# Minibinder variants against an Actinomycetota VOC domain-containing protein

Target, a VOC domain-containing protein from Actinomycetota: MELRYLYVGSPDVGRAVAAWLRVPGAKARWRFRHFGADVAAIDVGSAPVVLLADHRPPGSILPIYAVDDLDSSLETLEEAGWSRDVGPMGTPEGLACVVRHDDGGTIALLKVERPNAMDSAYADGANAHAVRLAAAP

Starting binder: MELEKLSKEKLLELIGFFGVYILFGRGPKGKYSKAFVEEIEEYAEYIKEILKYNEEYLPKEDIEELRKLFEKRLKEFRKAVEKQ

Backbone model:
Amino acid sequence: MELRYLYVGSPDVGRAVAAWLRVPGAKARWRFRHFGADVAAIDVGSAPVVLLADHRPPGSILPIYAVDDLDSSLETLEEAGWSRDVGPMGTPEGLACVVRHDDGGTIALLKVERPNAMDSAYADGANAHAVRLAAAP
Amino acid sequence: MELEKLSKEKLLELIGFFGVYILFGRGPKGKYSKAFVEEIEEYAEYIKEILKYNEEYLPKEDIEELRKLFEKRLKEFRKAVEKQ
């Protein structure tokens, strides 16, 4: 499996994005607002992509691993003592599941079926949920 | 929240974000807060309304597919809330 995202709890996504854009090579990839939830993706030039989200606990970091087969990966982790928290459930990119272990913490697994879904949704200039980022001074 | 004409792809995106919020919405203690549950139920109501609004603009097969995906996610969410 490959680390694809770090899901970072960020109470003020706009300020977090601005802080990241000062890092050389970092780019805002997309940002959406749905029902008051604000999520932005920061591309730092390599995996993982950083997700800044105000619906996650402040300061939390959830690793999201891309897997080739979600069912077999879940079986392997469950045999190792991990349990499903929520899911499997559909996301724009594919099926995902959060798994927990008392000693190992919490991660998510994602079967990527539509790798460009978020970029395509953001590229649509008429998407009312897309938040357009102003150029940093 | 205003209802509008949306393509199948945008409705699928909306239901996908519903899934994301449910999947990743548990707090530090591994539970959904009461406030979060209320927000998700409001979001679910909006999705029901916007799917109904778009019934006359999209093929019935597409609306039924989208509704099944949404209802599955909502059912799983409510089950997770009951178990915590």
């Amino acid at each position: 499996m490959e680390l694809r995202y770090l899901y970072v709890g960020s109470p003020d996504v706009g300020r977090a994005v601005a802080a990241w854009l000062r890092v050389p090579g970092a780019k805002a990839r997309w940002r959406f607002r749905h029902f008051g939830a604000d999520v932005a993706a920061i591309d730092v030039g390599s995996a993982p992509v950083v997700l800044l989200a105000d619906h996650r606990p402040p300061g939390s970091i959830l690793p999201i691993y891309a897997v080739d087969d979600l069912d077999s990966s879940l079986e392997t982790l469950e045999e190792a003592g991990w349990s499903r928290d929520v899911g499997p459930m559909g996301t724009p990119e594919g099926l995902a599941c959060v798994v927990r272990h008392d000693d190992g913490g919490t991660i998510a697994l994602l079967k990527v079926e539509r790798p460009n879904a978020m970029d395509s949704a953001y590229a649509d200039g008429a998407n009312a949920h897309a938040v357009r980022l102003a150029a940093a001074p | 929240m205003e209802l509008e004409k949306l393509s199948k792809e945008k409705l699928l995106e909306l239901i996908g974000f519903f899934g994301v919020y449910i999947l990743f919405g548990r707090g530090p203690k591994g539970k959904y807060s009461k406030a979060f549950v209320e927000e998700i139920e409001e979001y679910a109501e909006y999705i029901k309304e916007i799917l109904k609004y778009n019934e006359e603009y999209l093929p019935k097969e597409d609306i039924e597919e989208l509704r099944k995906l949404f209802e599955k996610r909502l059912k799983e969410f409510r089950k997770a809330v009951e178990k915590q």

All structures and binding outcomes here are computed rather than measured, with each outcome judged from the modelled interface.

## Phenylalanine 24 to leucine

Binder Phe24, in the first helix, rests against target Tyr7, Leu62, Ile64, Val98 and Ala108, with a backbone hydrogen bond to Arg56. With leucine, the binder is predicted to bind more weakly than the starting sequence, which remains the parent. No reliable complex emerges; leucine may be too small for this hydrophobic pocket.

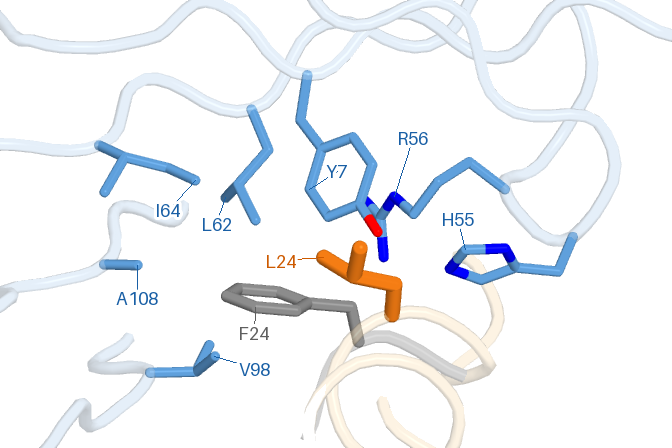
Phenylalanine 24 to leucine, overlaid on the parent pose near target Tyr7, Leu62 and Ile64, with the old side chain gray, the new one orange and target residues blue. In every panel, a dashed line is a polar contact in that particular model; the description keeps to bonds found in a majority of the models.

## Phenylalanine 24 to tyrosine

This change adds a hydroxyl to the same pocket-filling ring. Predicted affinity decreases, and the binder's placement becomes uncertain. The nonpolar lining probably accommodates the hydroxyl poorly.

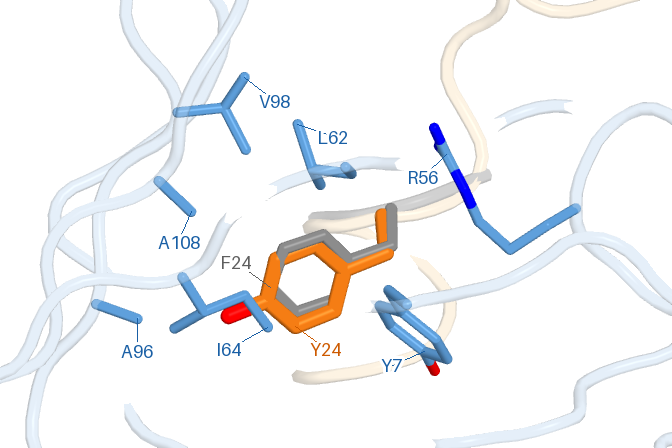
Phenylalanine 24 to tyrosine, overlaid on the parent pose near target Tyr7, Ile64 and Val98.

## Tyrosine 46 to alanine

Binder Tyr46, in the second helix, lies against the target's loop residue Phe35. The predicted effect of alanine is negative. There is no dependable model, but losing the ring may leave Phe35 less covered in this design.

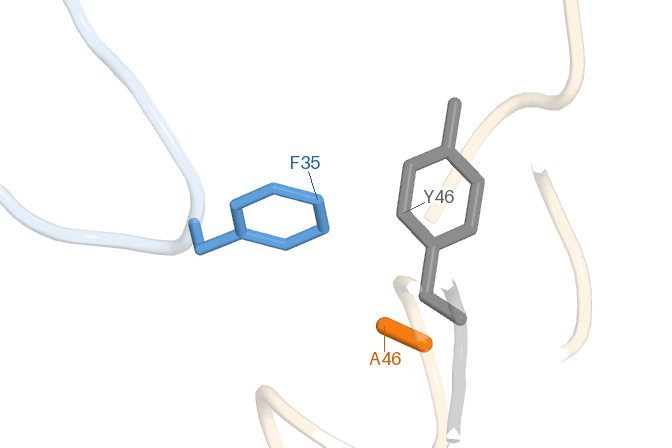
Tyrosine 46 to alanine, with target Phe35.

## Glycine 19 to leucine

Binder Gly19, in the first helix, only grazes target Met89 and Gly90. The leucine variant is predicted to bind more weakly and has no settled position. A bulky side chain may stop the helix from approaching this strand closely.

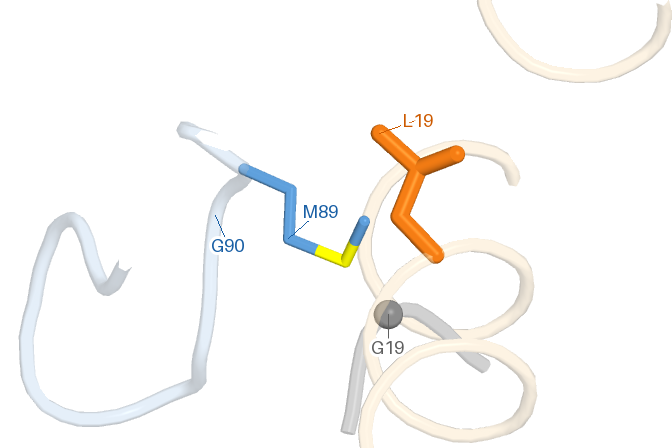
Glycine 19 to leucine, with target Met89 and Gly90.

## Tyrosine 21 to histidine and phenylalanine 24 to histidine

Binder Tyr21 contacts target His34, Ala37 and His55, while binder Phe24 occupies the hydrophobic pocket. With histidine at both, predicted affinity decreases. The complex is not reliably modelled, and this variant cannot separate the two changes.

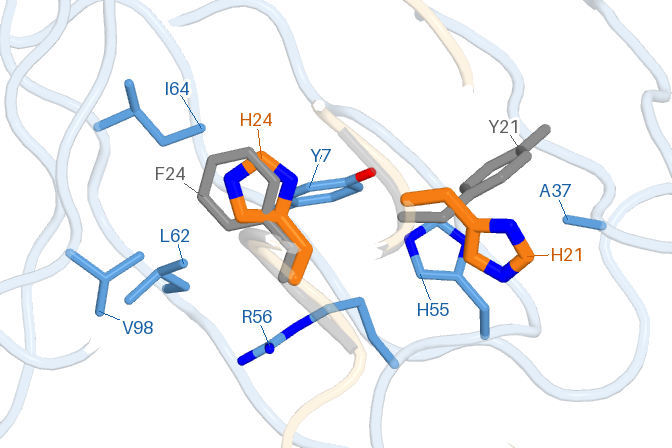
Tyrosine 21 and phenylalanine 24 to histidine, overlaid on the parent pose near target Tyr7, Ala37 and His55.

## Phenylalanine 24 to histidine

Here only the binder's pocket residue changes. The predicted effect is negative, again without a trustworthy pose. A smaller, polar ring probably suits the aliphatic lining poorly, which could also account for the double variant's result.

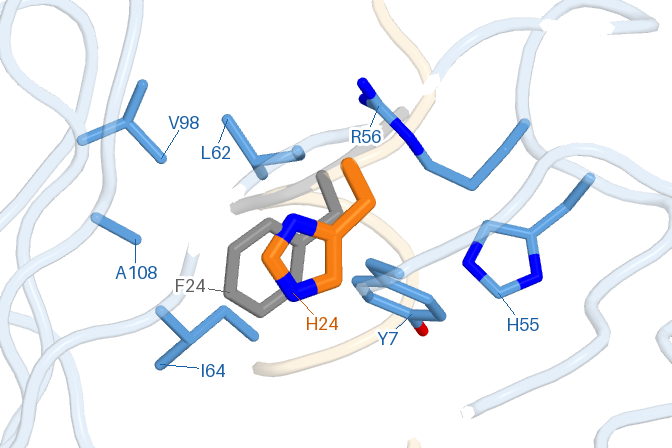
Phenylalanine 24 to histidine, overlaid on the parent pose near target Leu62, Ile64 and Val98.

## Arginine 26 to glutamine

Binder Arg26, in the loop after the first helix, forms a salt bridge with target Asp85 and leans on Val86. Glutamine is predicted to weaken binding. The docking is uncertain, but loss of the charge pair is a plausible cause.

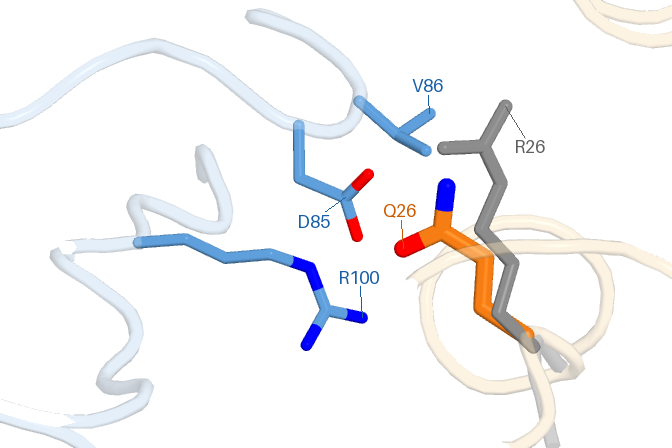
Arginine 26 to glutamine, overlaid on the parent pose near target Asp85 and Val86.

## Arginine 26 to tyrosine

An aromatic ring replaces the same binder arginine beside target Asp85 and Val86. Predicted affinity falls, with no clear binding mode. Both replacements are neutral, suggesting that the positive charge matters.

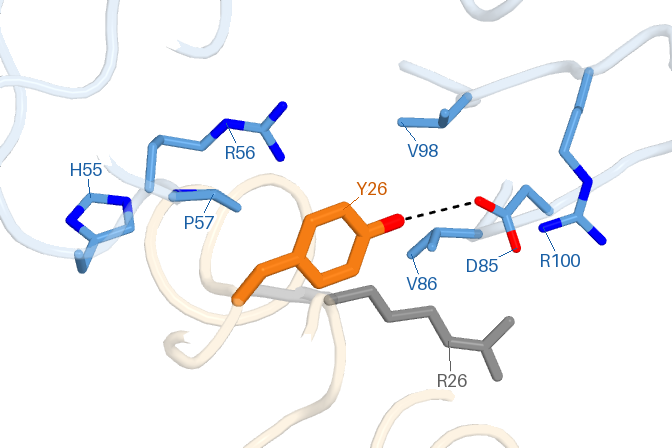
Arginine 26 to tyrosine, with target Asp85, Val86 and Arg100.

## Leucine 14 to alanine

Binder Leu14, in the first helix, just brushes target His34. The alanine variant is predicted to bind more weakly and cannot be placed reliably. So slight a contact does not explain the result, and the parent sequence is still the starting one.

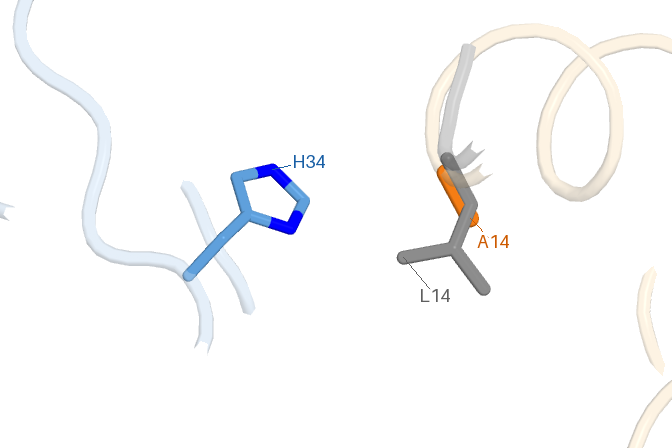
Leucine 14 to alanine, overlaid on the parent pose near target His34.

## Tyrosine 43 to aspartate

Binder Tyr43, in the second helix, sits against target Phe35. With aspartate, predicted affinity increases, and this variant becomes the parent sequence. Asp43 still touches Phe35, binder Leu14 and Ile47 now join it, and binder Phe17 reaches target Pro92. The smaller residue may let Phe35 settle closer to its hydrophobic neighbours.

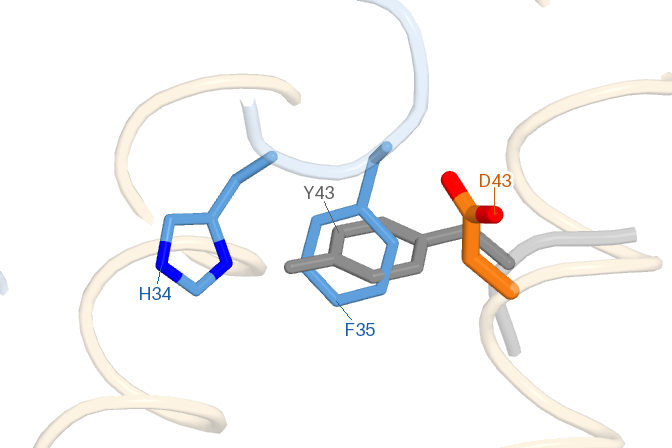
Tyrosine 43 to aspartate, with target His34 and Phe35.

## Phenylalanine 24 to tryptophan and aspartate 43 to valine

Binder Phe24 fills the pocket by target Tyr7, and binder Asp43 touches target Phe35. Together, the changes are predicted to weaken binding greatly, leaving no credible pose. Tryptophan may overfill the pocket, but neither change is tested alone.

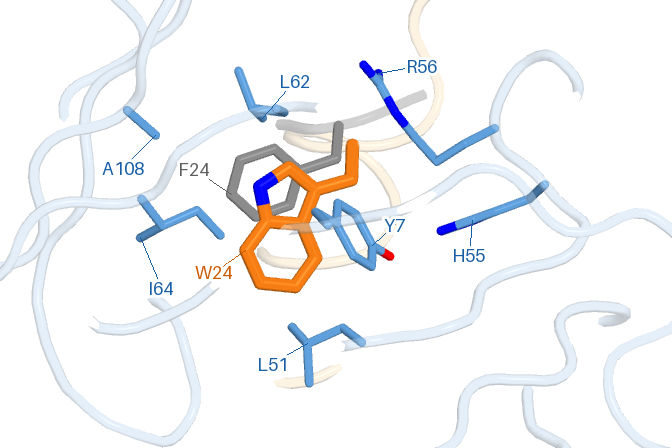
Phenylalanine 24 to tryptophan, with target Tyr7, Leu62 and Ile64.

## Leucine 23 to phenylalanine

Binder Leu23, in the first helix, nestles against target strand residues Val86, Ala96 and Val98. Phenylalanine has a strongly negative predicted effect. No reliable complex results, possibly because the rigid ring is too large for this site.

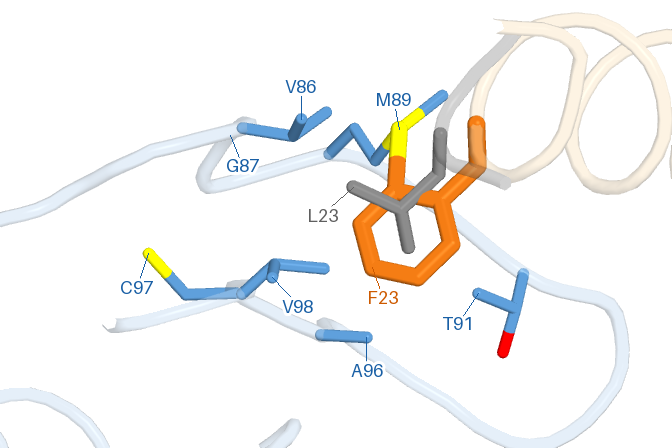
Leucine 23 to phenylalanine, with target Val86, Ala96 and Val98.

## Tyrosine 21 to glutamine

In the current parent sequence, Tyr21 contacts target His34, Phe35, Ala37 and His55. The glutamine variant is predicted to bind more tightly and is carried forward. Gln21 stays against Phe35 and hydrogen-bonds to His55, suggesting that a slimmer polar residue suits this spot. Elsewhere, binder Phe17 gains target Phe35, binder Met1 loses it, and binder Leu23 trades target Val98 for Met89.

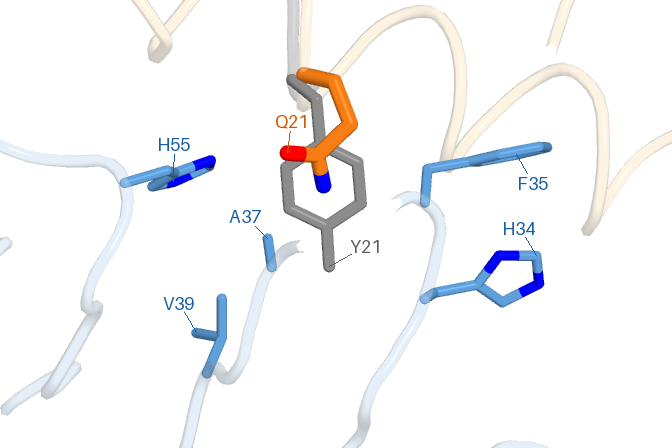
Tyrosine 21 to glutamine, with target His34, Phe35 and His55.

## Lysine 10 to glutamine and glutamate 76 to serine

Binder Lys10, in the first helix, forms a salt bridge with target Asp124; binder Glu76, in the third, skims target Val86 and Met89. Predicted affinity decreases, so neither change is kept. Gln10 has no lasting target contact, Ser76 remains marginal, and contacts around target Phe35 rearrange. The lost salt bridge may contribute, although its effect is not isolated.

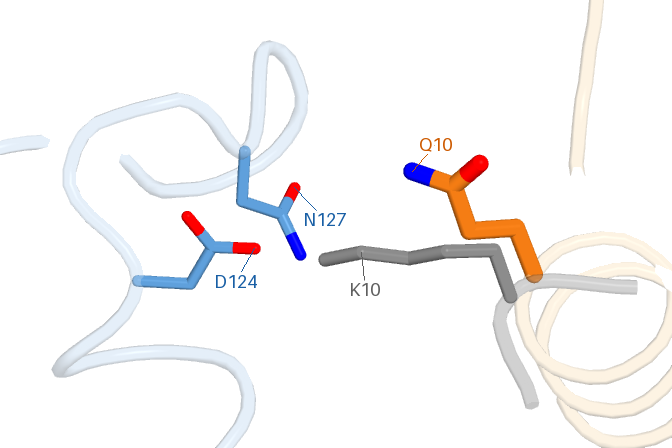
Lysine 10 to glutamine, with target Asp124 and Asn127.

## Arginine 73 to isoleucine

Binder Arg73, in the third helix, lies on target Met89 and Gly90 and hydrogen-bonds to the Gly90 backbone. Isoleucine has a positive predicted effect and enters the parent sequence. It keeps both packing contacts without the hydrogen bond, so nonpolar cover may matter more here. Binder Leu12 and Glu13 also gain target Arg114 and Ala121, respectively, while binder Ile47 leaves target Phe35.

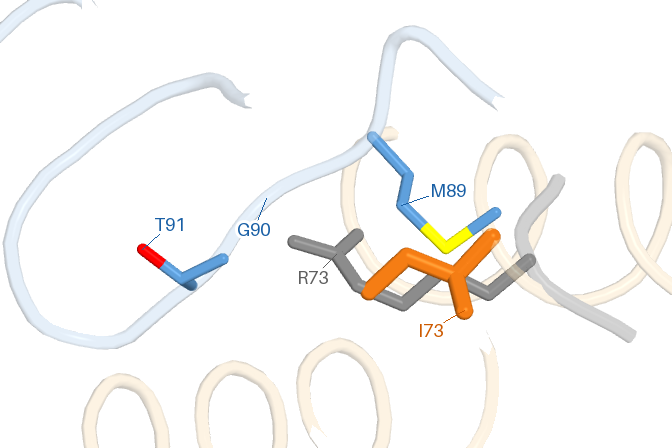
Arginine 73 to isoleucine, with target Met89, Gly90 and Thr91.

## Glutamine 21 to serine

Binder Gln21 now touches target Phe35 and hydrogen-bonds to its backbone and to His55. With serine, predicted affinity is essentially unchanged, and the parent sequence stays. Ser21 keeps the Phe35 contacts and bonds to target His34 instead of His55, apparently an even exchange.

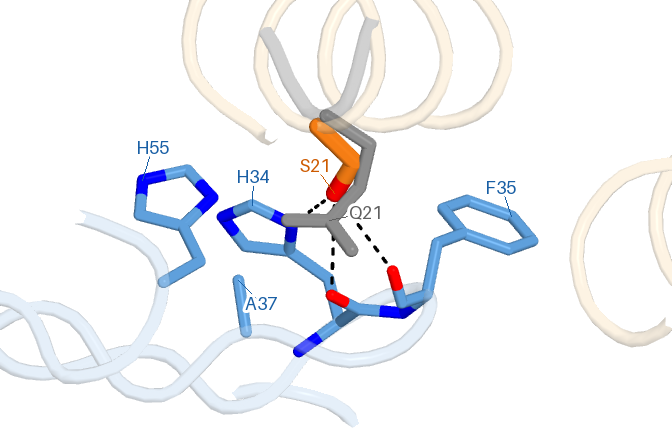
Glutamine 21 to serine, with target His34, Phe35 and His55.

## Glutamate 13 to phenylalanine and glutamine 21 to serine

Binder Glu13, in the first helix, touches target Ala121 and hydrogen-bonds to Asn127; binder Gln21 bonds to target Phe35 and His55. This variant is predicted to bind more tightly, and both changes are carried forward. Phe13 meets target Phe32, Pro92, Met118 and Ala121, while Ser21 retains only the Phe35 contacts. Binder Phe17 shifts from target Phe35 and Pro92 to Val39, and binder Phe24 loses its backbone bond. Since serine alone makes little difference, the gain probably comes from phenylalanine covering this hydrophobic patch.

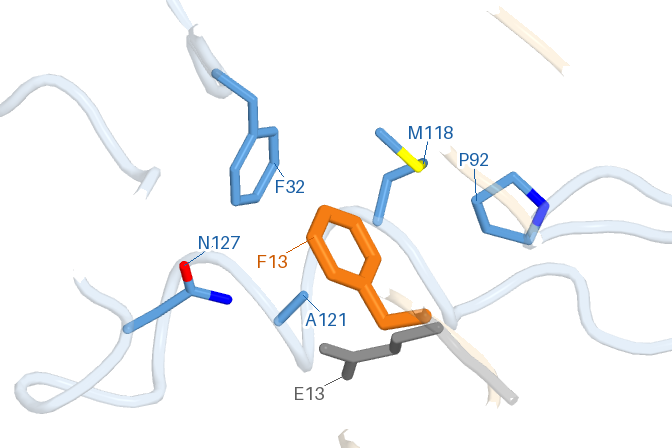
Glutamate 13 to phenylalanine, with target Phe32, Pro92, Met118 and Ala121.

## Glutamate 76 to alanine

Binder Glu76 now rests on target Gly87. Alanine lowers predicted affinity and is not kept. Ala76 barely reaches target Met89, and binder Phe24 loses target Ala108 while regaining its bond to Arg56. The longer side chain may help seat the third helix, consistent with the earlier variant containing Ser76.

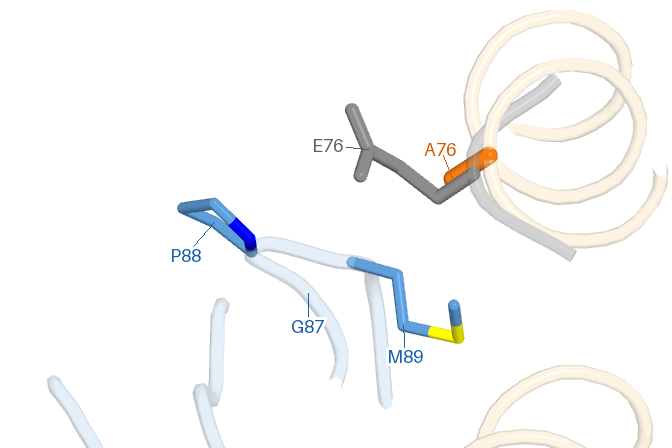
Glutamate 76 to alanine, with target Gly87, Pro88 and Met89.

## Phenylalanine 17 to tryptophan

Binder Phe17, in the first helix, contacts target Phe32, His34, Val39 and Met118. Tryptophan leaves predicted affinity about the same, so Phe17 is retained. Trp17 adds target Trp30, Phe35 and a hydrogen bond to the His34 backbone. The site seems to have room for the larger ring, but the contacts do not explain why nothing is gained.

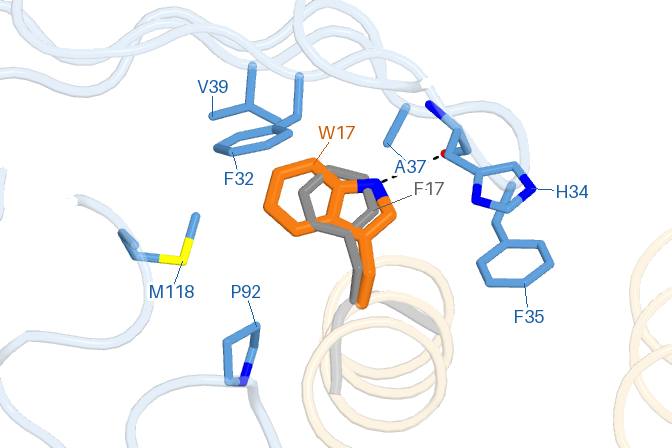
Phenylalanine 17 to tryptophan, with target Phe32, His34, Val39 and Met118.

## The resulting design

The best design combines glutamate 13 to phenylalanine, tyrosine 21 to serine, tyrosine 43 to aspartate and arginine 73 to isoleucine. It has a confidently modelled interface and is predicted to bind far more tightly than the starting binder.

Final sequence: MELEKLSKEKLLFLIGFFGVSILFGRGPKGKYSKAFVEEIEEDAEYIKEILKYNEEYLPKEDIEELRKLFEKILKEFRKAVEKQ

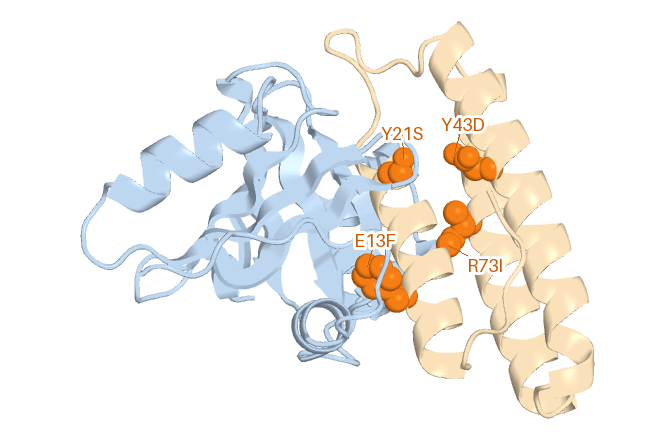
The final complex, with the target pale blue, the binder pale orange and side chains that differ from the start as orange spheres.

## What the predictions favor

The binder's first helix carries most of the interface. The predictions favor phenylalanine at binder position 24, in the pocket by target Tyr7, Leu62 and Ile64, over smaller or more polar residues. They also favor keeping binder Leu23 and Gly19, where added bulk is costly. Aromatic rings at binder positions 13 and 17 suit the patch around target Phe32 and Met118.

Around target Phe35, the favored binder residues are glutamine or serine at 21, aspartate at 43 and leucine at 14; shortening Tyr46 is unfavorable in the starting design. In the binder's third helix, isoleucine at 73 covers target Met89 and Gly90, and glutamate at 76 is preferred to alanine. Finally, the predictions favor preserving the charge pair between binder Arg26 and target Asp85 and, less certainly, that between binder Lys10 and target Asp124.